# Stepwise mutation of a minibinder against an HK97 gp10 family phage protein

Target, an HK97 gp10 family phage protein from bacteria (possibly a single domain of it): MKAIDQSLENLLDLNGERIVIDESLGLWVKFEVIKTSNRHQGIKYSLTLHDKSKKRIMGFDNSHEIEYGAKRGVRPERTFDHWHYDENDKGRPYHYINPGQLLEDFWKEVDKRVEALKESK

Starting minibinder, 70 residues: QRRRRFRIRAIIYTLMMYARERVKESGDPDEVRRRIEDFLERNGLMDDPEVREAFEEDFEELVREIEENQ

Predicted starting complex, target first:
């Protein structure tokens, strides 16, 4: 069984899906994933968490290059993959490994953000 | 219909990845099961027997895998 192949197909099949994860806090996630030859990973992705005002409050994405640490010897493949801790975060490098790890990492950050919101009321 | 079925499986798949982290953290699979069922209901999916069957099968496998790795 090749779990990696199934993970890629599952990630691609999420494209365009939105999932409500907490109605009282107004939290929902959005998946945008397409096949492309323009990235080393073979996909262009944006996995995002939103609140009731529809602003993105966290996300993982490789749709554009960021300048985090670029002046300090940036590794080209990693400067496209990045993530945002909150809506004001300009982005920080993300080390993409595979589709399954991407989804796992995304959900871990969703959990952290949801728990932080519950603690702040 | 075939595209819808693939979408359903992908949604269940990613929700199980979310559930895995929660079961490991809480140690309470019944609470997590109810949370995922709530997600499915709020997204209009619990009325679909294919969704319910896929969820039940995948969630049971998830719990078994976690217990085997403890």
């Amino acid at each position: 069984m090749k779990a990696i192949d199934q993970s890629l197909e599952n990630l691609l099949d999420l494209n365009g899906e939105r999932i409500v994860i907490d109605e009282s806090l107004g939290l929902w996630v959005k998946f945008e994933v397409i096949k492309t030859s323009n990235r080393h990973q073979g996909i262009k992705y944006s996995l995002t968490l939103h609140d009731k005002s529809k602003k993105r409050i966290m996300g993982f994405d490789n749709s554009h290059e960021i300048e985090y640490g670029a002046k300090r010897g940036v590794r080209p493949e990693r400067t496209f993959d990045h993530w945002h801790y909150d809506e004001n975060d300009k982005g920080r490098p993300y080390h993409y490994i595979n589709p399954g790890q991407l989804l796992e990492d995304f959900w871990k950050e969703v959990d952290k953000r949801v728990e932080a919101l519950k603690e702040s009321k | 219909q075939r595209r819808r079925r693939f979408r359903i499986r992908a949604i269940i798949y990613t929700l199980m990845m979310y559930a895995r982290e929660r079961v490991k953290e809480s140690g309470d699979p019944d609470e997590v099961r109810r949370r995922i069922e709530d997600f499915l209901e709020r997204n209009g999916l619990m009325d679909d027997p294919e969704v319910r069957e896929a969820f039940e099968e995948d969630f049971e496998e998830l719990v078994r895998e976690i217990e085997e790795n403890q």

The site on the target had a helical part and a strand part. The helices presented nonpolar Leu14, Leu103 and Trp107 among polar and charged residues such as Ser7, Asn10, Asp13, Glu104 and Asp111. The strand ran from Glu17 through Ile19, Val20 and Ile21, with Glu23 in a loop beyond it.

In the starting design, binder helix 1 lay across the helical part through Ala10, Tyr13, Thr14, Met17 and Tyr18, while its Arg7 and Ile11 met the target's Glu17. Binder helix 2 reached the strand and loop through Phe39, Arg42 and Asn43.

Every structure and effect described here was computed by a model, and none was measured. Each step mutated the best design so far, called the incumbent, and was compared with it.

## Step 1: Lys24→Pro

Lys24→Pro was predicted to be a wash. Neither residue kept up contact with the target from this position in binder helix 1. The binder's Arg22 settled against the target's Asp111, without evident benefit. Proline usually disturbs a helix, but the model tolerated it here. The starting design remained the incumbent.

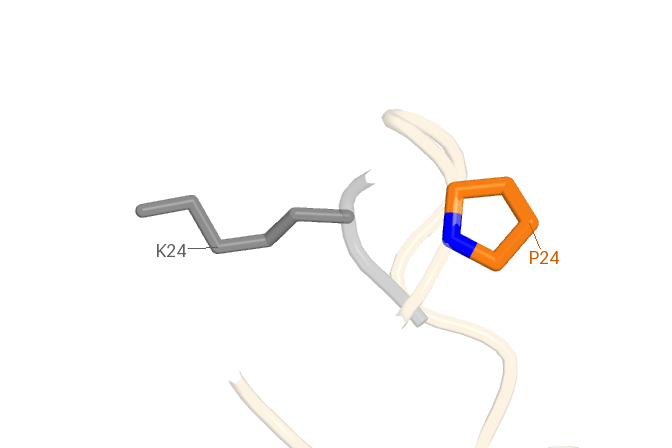
Lys24→Pro, with the old side chain in gray and the new one in orange; target residues, blue in these close-ups, are too distant to be drawn here. Dashes in these pictures mark polar contacts in a single prediction; the description keeps to bonds found in a majority of the models.

## Step 2: Arg22→Glu

Following Arg22→Glu, the complex showed impaired binding in the prediction. Arg22, in binder helix 1, had only grazed the target's Asp111. The variant could not be placed reliably, so its contacts were unknown. A plausible explanation was repulsion, since the mutation put a negative charge near the target's acidic Asp111 and Glu115. Arg22 was retained.

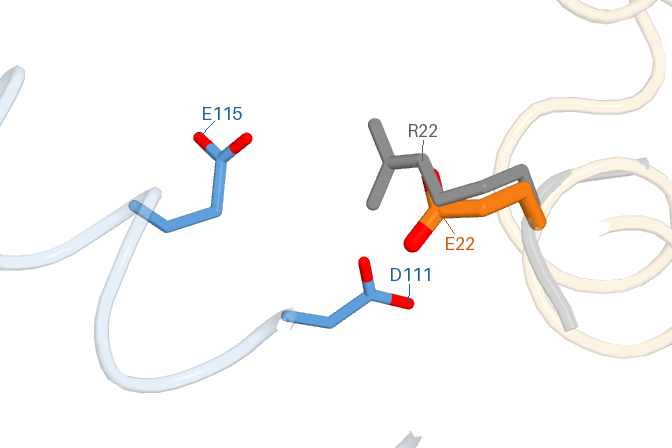
Arg22→Glu, with the variant superposed on the earlier design's pose, beside the target's Asp111 and Glu115.

## Step 3: Arg9→Glu

Swapping in glutamate for Arg9 left the binder with about the same predicted affinity. The arginine, in helix 1, had brushed the target's Asn10, and the glutamate made no lasting contact. The same charge reversal as in step 2 thus passed unnoticed, probably because this position had no close charged partner. The incumbent stood.

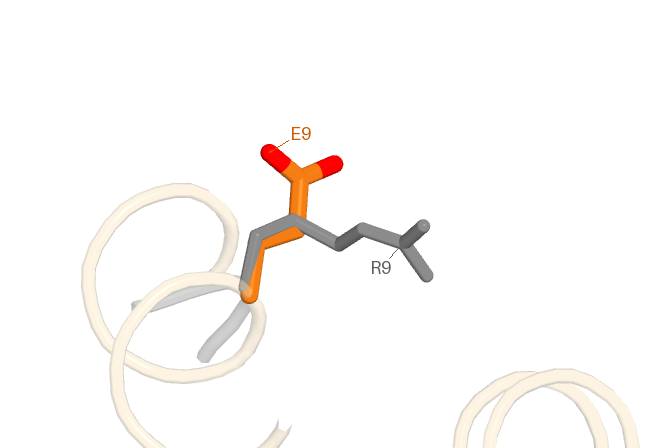
Arg9→Glu, with no target residue near enough to be drawn.

## Step 4: Arg9→Gln

With Arg9→Gln introduced, the computed affinity held roughly steady. Glutamine skimmed the target's Asn10 much as arginine had. Positive, negative and neutral side chains had now fared alike, suggesting that binder position 9 contributed little to the interface. The mutation was not kept.

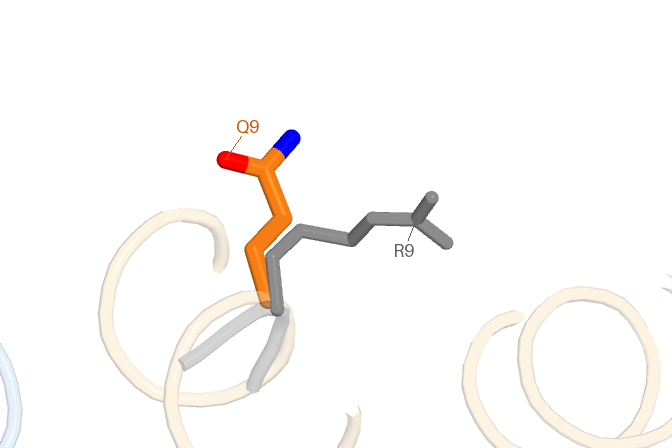
Arg9→Gln, with no target residue within drawing range.

## Step 5: Phe6→Ala

The Phe6→Ala variant was predicted to bind more tightly than the incumbent. Both side chains, early in binder helix 1, made only glancing contact with the target's Asp13. Further along, the binder's Leu15 came to rest against the target's Ile19.

The local contacts did not explain the gain. An aromatic ring has little to offer an exposed carboxylate, and the small, helix-favoring alanine may have let the helix sit better. This variant became the incumbent.

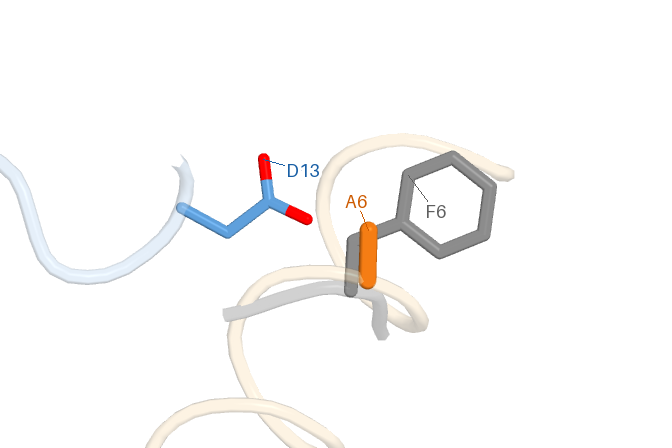
Phe6→Ala next to the target's Asp13.

## Step 6: Leu15→Trp

Carrying Leu15→Trp, the modelled complex appeared less stable than the incumbent. Leu15 of binder helix 1 had made a nonpolar contact with the target's Ile19, whereas the variant's placement was too uncertain to interpret. Tryptophan is also hydrophobic, but its broad, rigid ring may have been too large for the space near the target's Ile19 and Trp107. Leu15 stayed.

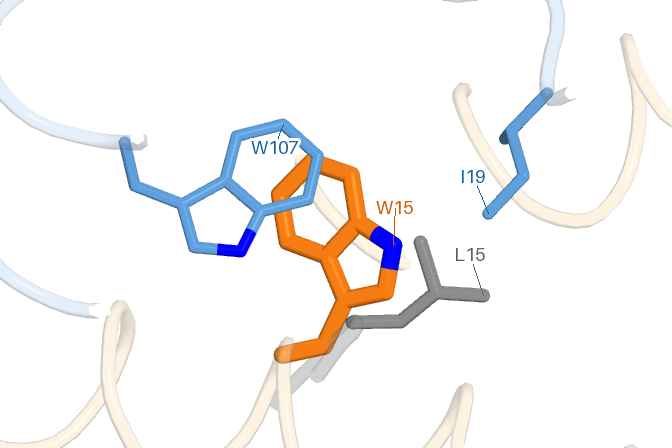
Leu15→Trp with the target's Ile19 and Trp107.

## Step 7: Met17→Ile

Met17→Ile was likely an improvement, according to the prediction. Methionine, in binder helix 1, had lain against the target's Leu103 and Glu104. Isoleucine kept those contacts and added Trp107, so its compact, branched shape may have fitted this largely nonpolar patch better.

Nearby, the binder's Thr14 gained contact with the target's Leu103. The binder's Leu15 left the target's Ile19, and its Glu25 was no longer close to the like-charged Asp111 of the target. These shifts may also have mattered. Ile17 joined Ala6 in the incumbent.

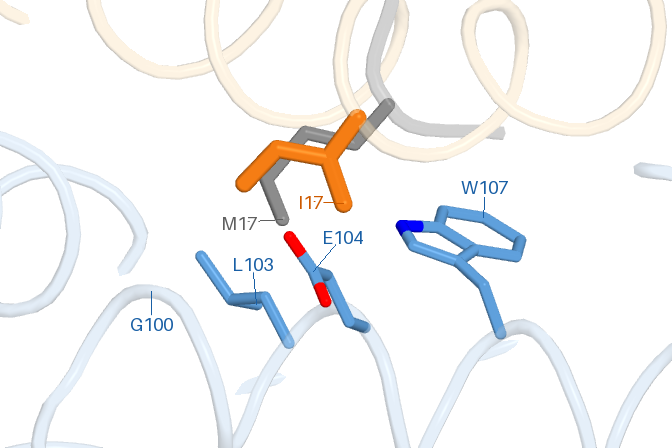
Met17→Ile among the target's Gly100, Leu103, Glu104 and Trp107.

## Step 8: Ile11→Tyr

After Ile11→Tyr, the complex showed weaker predicted binding. Isoleucine, in binder helix 1, had leaned on the target's Glu17, while tyrosine met Ile19 instead. An aromatic ring against a nonpolar residue looked reasonable, so the contacts alone did not account for the loss. The extra bulk may have hindered the helix's approach to the strand. The mutation was dropped.

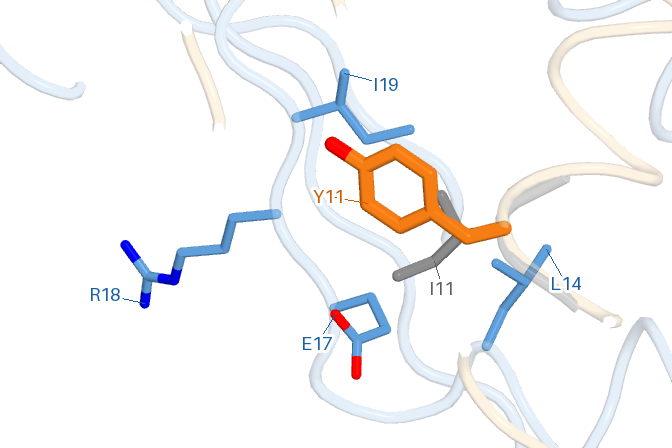
Ile11→Tyr with the target's Leu14, Glu17, Arg18 and Ile19.

## Step 9: Tyr13→Asp

Swapping in aspartate for Tyr13 was expected to leave a weaker binder. Tyrosine, in binder helix 1, had hydrogen-bonded to the target's Ser7 and lain against Ser7, Asn10 and Leu103. The shorter aspartate reached only Asn10, with which it formed a hydrogen bond. The binder's Thr14 also lost the target's Leu103, although its Leu15 gained Trp107.

Apparently a new hydrogen bond could not replace a ring that covered nonpolar surface and carried a polar tip. Tyr13 was retained.

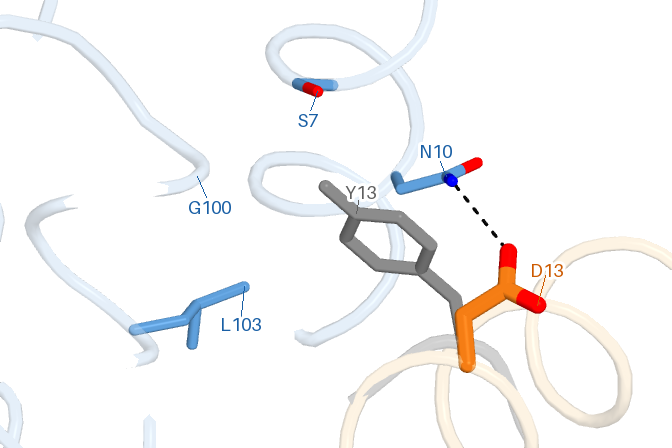
Tyr13→Asp with the target's Ser7, Asn10, Gly100 and Leu103.

## Step 10: Asn43→Val

With Asn43→Val introduced, the predicted affinity fell sharply. Asn43, in binder helix 2, had nestled against the target's Ile19 and Val20 and hydrogen-bonded to the Val20 backbone. Valine held no contact with the target.

A strand edge can expose polar backbone groups even where its side chains are hydrophobic. An amide can pair with these groups and valine cannot, which probably explained much of the loss. The incumbent was unchanged.

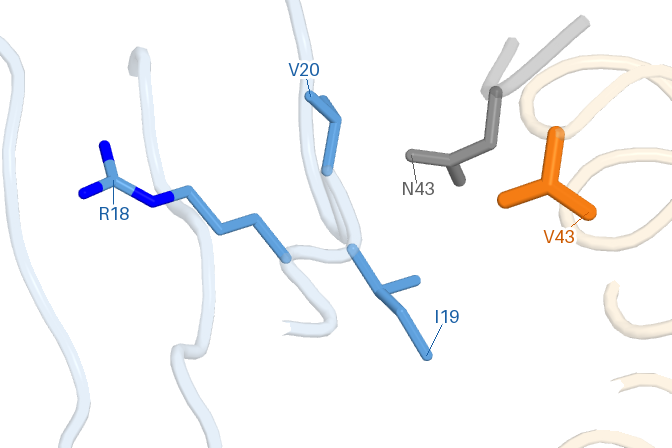
Asn43→Val beside the target's Arg18, Ile19 and Val20.

## Step 11: Ile11→Tyr and Tyr18→Phe

The variant combining Ile11→Tyr and Tyr18→Phe was predicted to bind far less tightly than the incumbent. In binder helix 1, Ile11 had touched the target's Glu17 and Tyr18 its Trp107. The model gave no dependable arrangement for the double mutant.

Tyr11 alone had cost less in step 8, hinting that removing the Tyr18 hydroxyl added harm, at least in this combination. Phe18 was not tested alone, and neither mutation was kept.

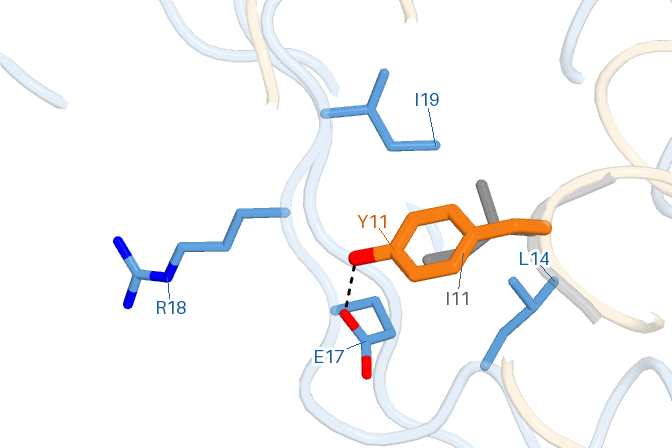
The Ile11→Tyr mutation of this pair, with the target's Leu14, Glu17, Arg18 and Ile19.

## Step 12: Tyr13→Asp and Asn43→Leu

Carrying Tyr13→Asp and Asn43→Leu, the computed complex appeared much less stable than the incumbent. The pair removed the binder side chains that had hydrogen-bonded to the target's Ser7 and to its Val20 backbone, one on each contacting helix. The variant's position on the target was unresolved.

Asp13 had already been unfavorable alone, and leucine, like valine, has no side-chain hydrogen-bonding group. Both probably contributed, though the effect of Leu43 was not isolated. Both were discarded.

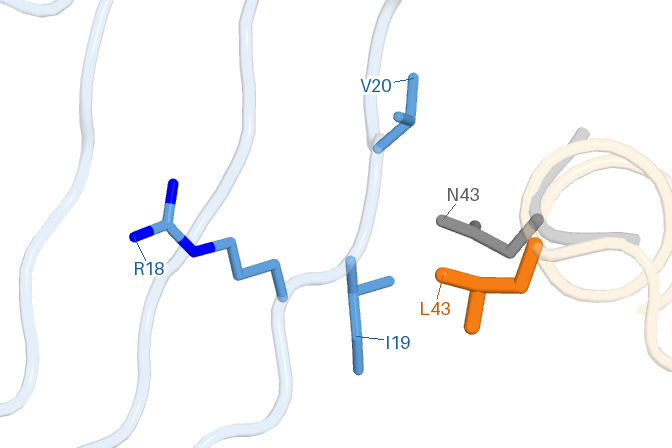
Asn43→Leu, with the variant superposed on the earlier design's pose, beside the target's Arg18, Ile19 and Val20.

## Step 13: Ile17→Leu and Tyr18→Arg

Ile17→Leu with Tyr18→Arg was predicted to be a large setback. At binder position 17, leucine kept the target's Leu103 and Glu104 but, like methionine earlier, missed Trp107. Arg18 stayed against the target's Trp107 and added a salt bridge to Asp111, while the binder's Phe39 gained the target's Ile19.

These additions did not rescue the design. Poorer packing around the target's Trp107 was one possible cause, but the blame could not be divided between the mutations. Ile17 and Tyr18 remained.

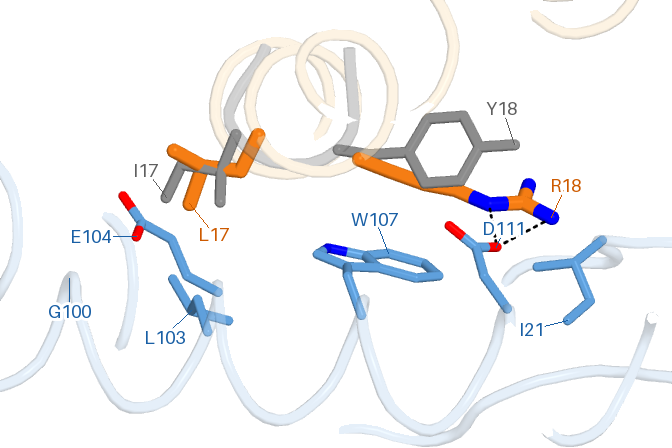
Ile17→Leu and Tyr18→Arg with the target's Ile21, Gly100, Leu103, Glu104, Trp107 and Asp111.

## Step 14: Glu21→Leu

Following Glu21→Leu, the complex showed improved binding in the model. Glu21 of binder helix 1 had no persistent target contact in the incumbent, and in the starting design it had sat near the target's like-charged Glu104. Leucine lodged against the target's Glu104, Trp107 and Lys108.

The long side chains of glutamate and lysine have nonpolar stems, so leucine probably extended the hydrophobic patch around Trp107. The binder's Leu15 also gained the target's Trp107 and its Tyr18 gained Asp111, although its Arg35 came near the target's positive Lys118. Leu21 was carried forward.

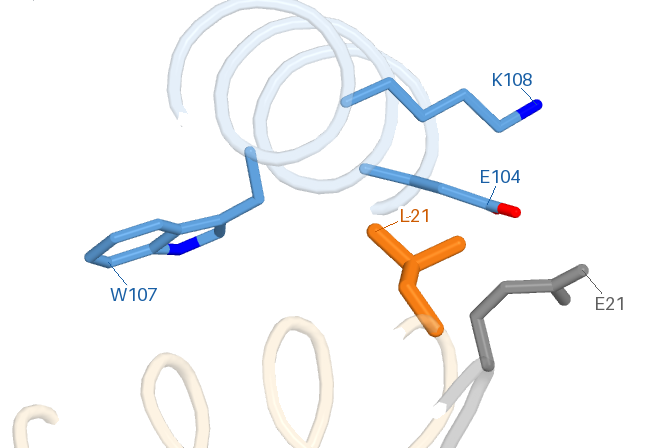
Glu21→Leu with the target's Glu104, Trp107 and Lys108.

## Step 15: Arg35→Pro

Swapping in proline for Arg35 left a far weaker binder in the prediction. The mutation ended the like-charge approach to the target's Lys118, but other contacts shifted widely. The binder's Tyr13, Phe39 and Arg42 lost their packing with the target's Ser7, Ile21 and Glu23, respectively. Its Tyr18 gained the target's Val110, and its Arg22 now neared Lys118.

Proline, which itself stayed clear of the target, lacks the backbone NH used in helical hydrogen bonds. It may have distorted binder helix 2, which carried the strand contacts. Arg35 was retained.

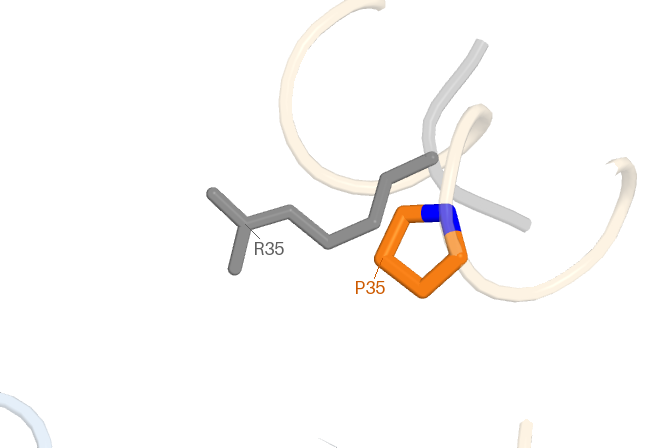
Arg35→Pro, with the old binder superposed on the new pose and no target residue close enough to be drawn.

## Step 16: Arg42→Ala and Glu60→Gly

With Arg42→Ala and Glu60→Gly introduced, the predicted affinity rose. Arg42, in binder helix 2, had formed a salt bridge with the target's Glu23. Alanine gave this up but still touched Glu23 and added Val20. Position 60, in binder helix 3, was out of contact before and after.

A small side chain may have let helix 2 sit more snugly on the strand, though neither mutation was tested alone. Both entered the incumbent.

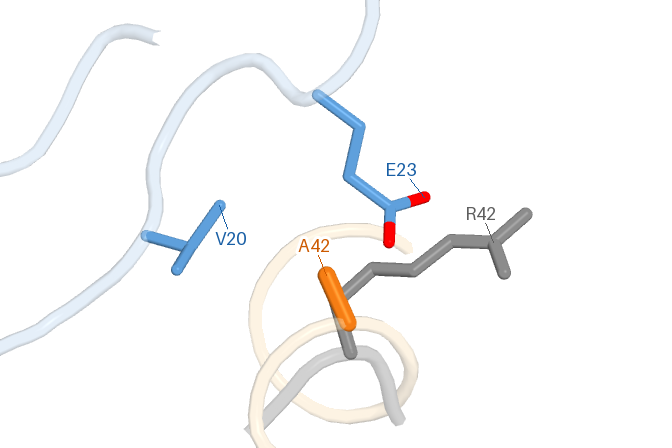
Arg42→Ala with the target's Val20 and Glu23.

## The final design

The best design overall carried Phe6→Ala, Met17→Ile, Glu21→Leu, Arg42→Ala and Glu60→Gly. It was predicted to bind far better than the starting design, and its interface was modelled with confidence.

Final sequence: QRRRRARIRAIIYTLMIYARLRVKESGDPDEVRRRIEDFLEANGLMDDPEVREAFEEDFGELVREIEENQ

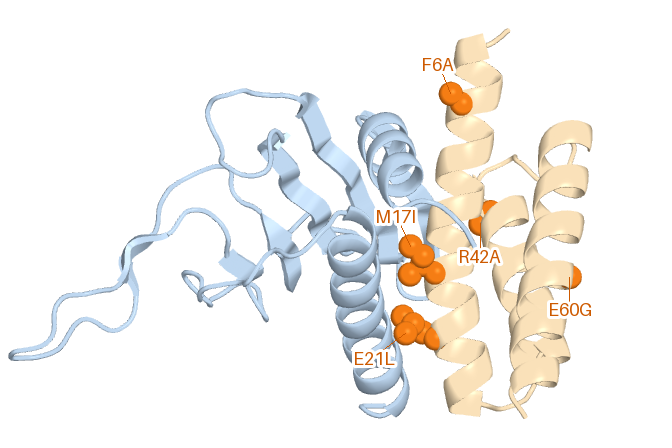
The whole final complex, with the target in pale blue, the binder in pale orange and the side chains that differ from the start as orange spheres.

## What the target wanted from a binder

The predictions favored close nonpolar packing around the target's Trp107, supplied by binder Leu15, Ile17, Tyr18 and Leu21, with Thr14 hydrogen-bonding to it. Branched aliphatic side chains suited positions 17 and 21. Binder Tyr13 offered both a ring for the target's Leu103 and a hydrogen bond to Ser7, while Tyr18 hydrogen-bonded to the target's Asp111 in the final model.

Along the target's strand, the predictions favored an amide at binder position 43 to pair with the Val20 backbone, with Phe39 against the target's Ile21. Alanine was preferred at binder position 6, and at 42 when accompanied by Gly60. Binder Arg7, Arg22 and Arg35 finished in salt bridges with the target's Glu17, Asp111 and Glu115, respectively. Positions 9 and 24 were indifferent to the substitutions tried.

The predictions disfavored large aromatics at binder positions 11 and 15, acids at 13 and 22, nonpolar replacements for Asn43, and proline at 35. Every variant that replaced Tyr18 also fared badly, though always alongside another mutation.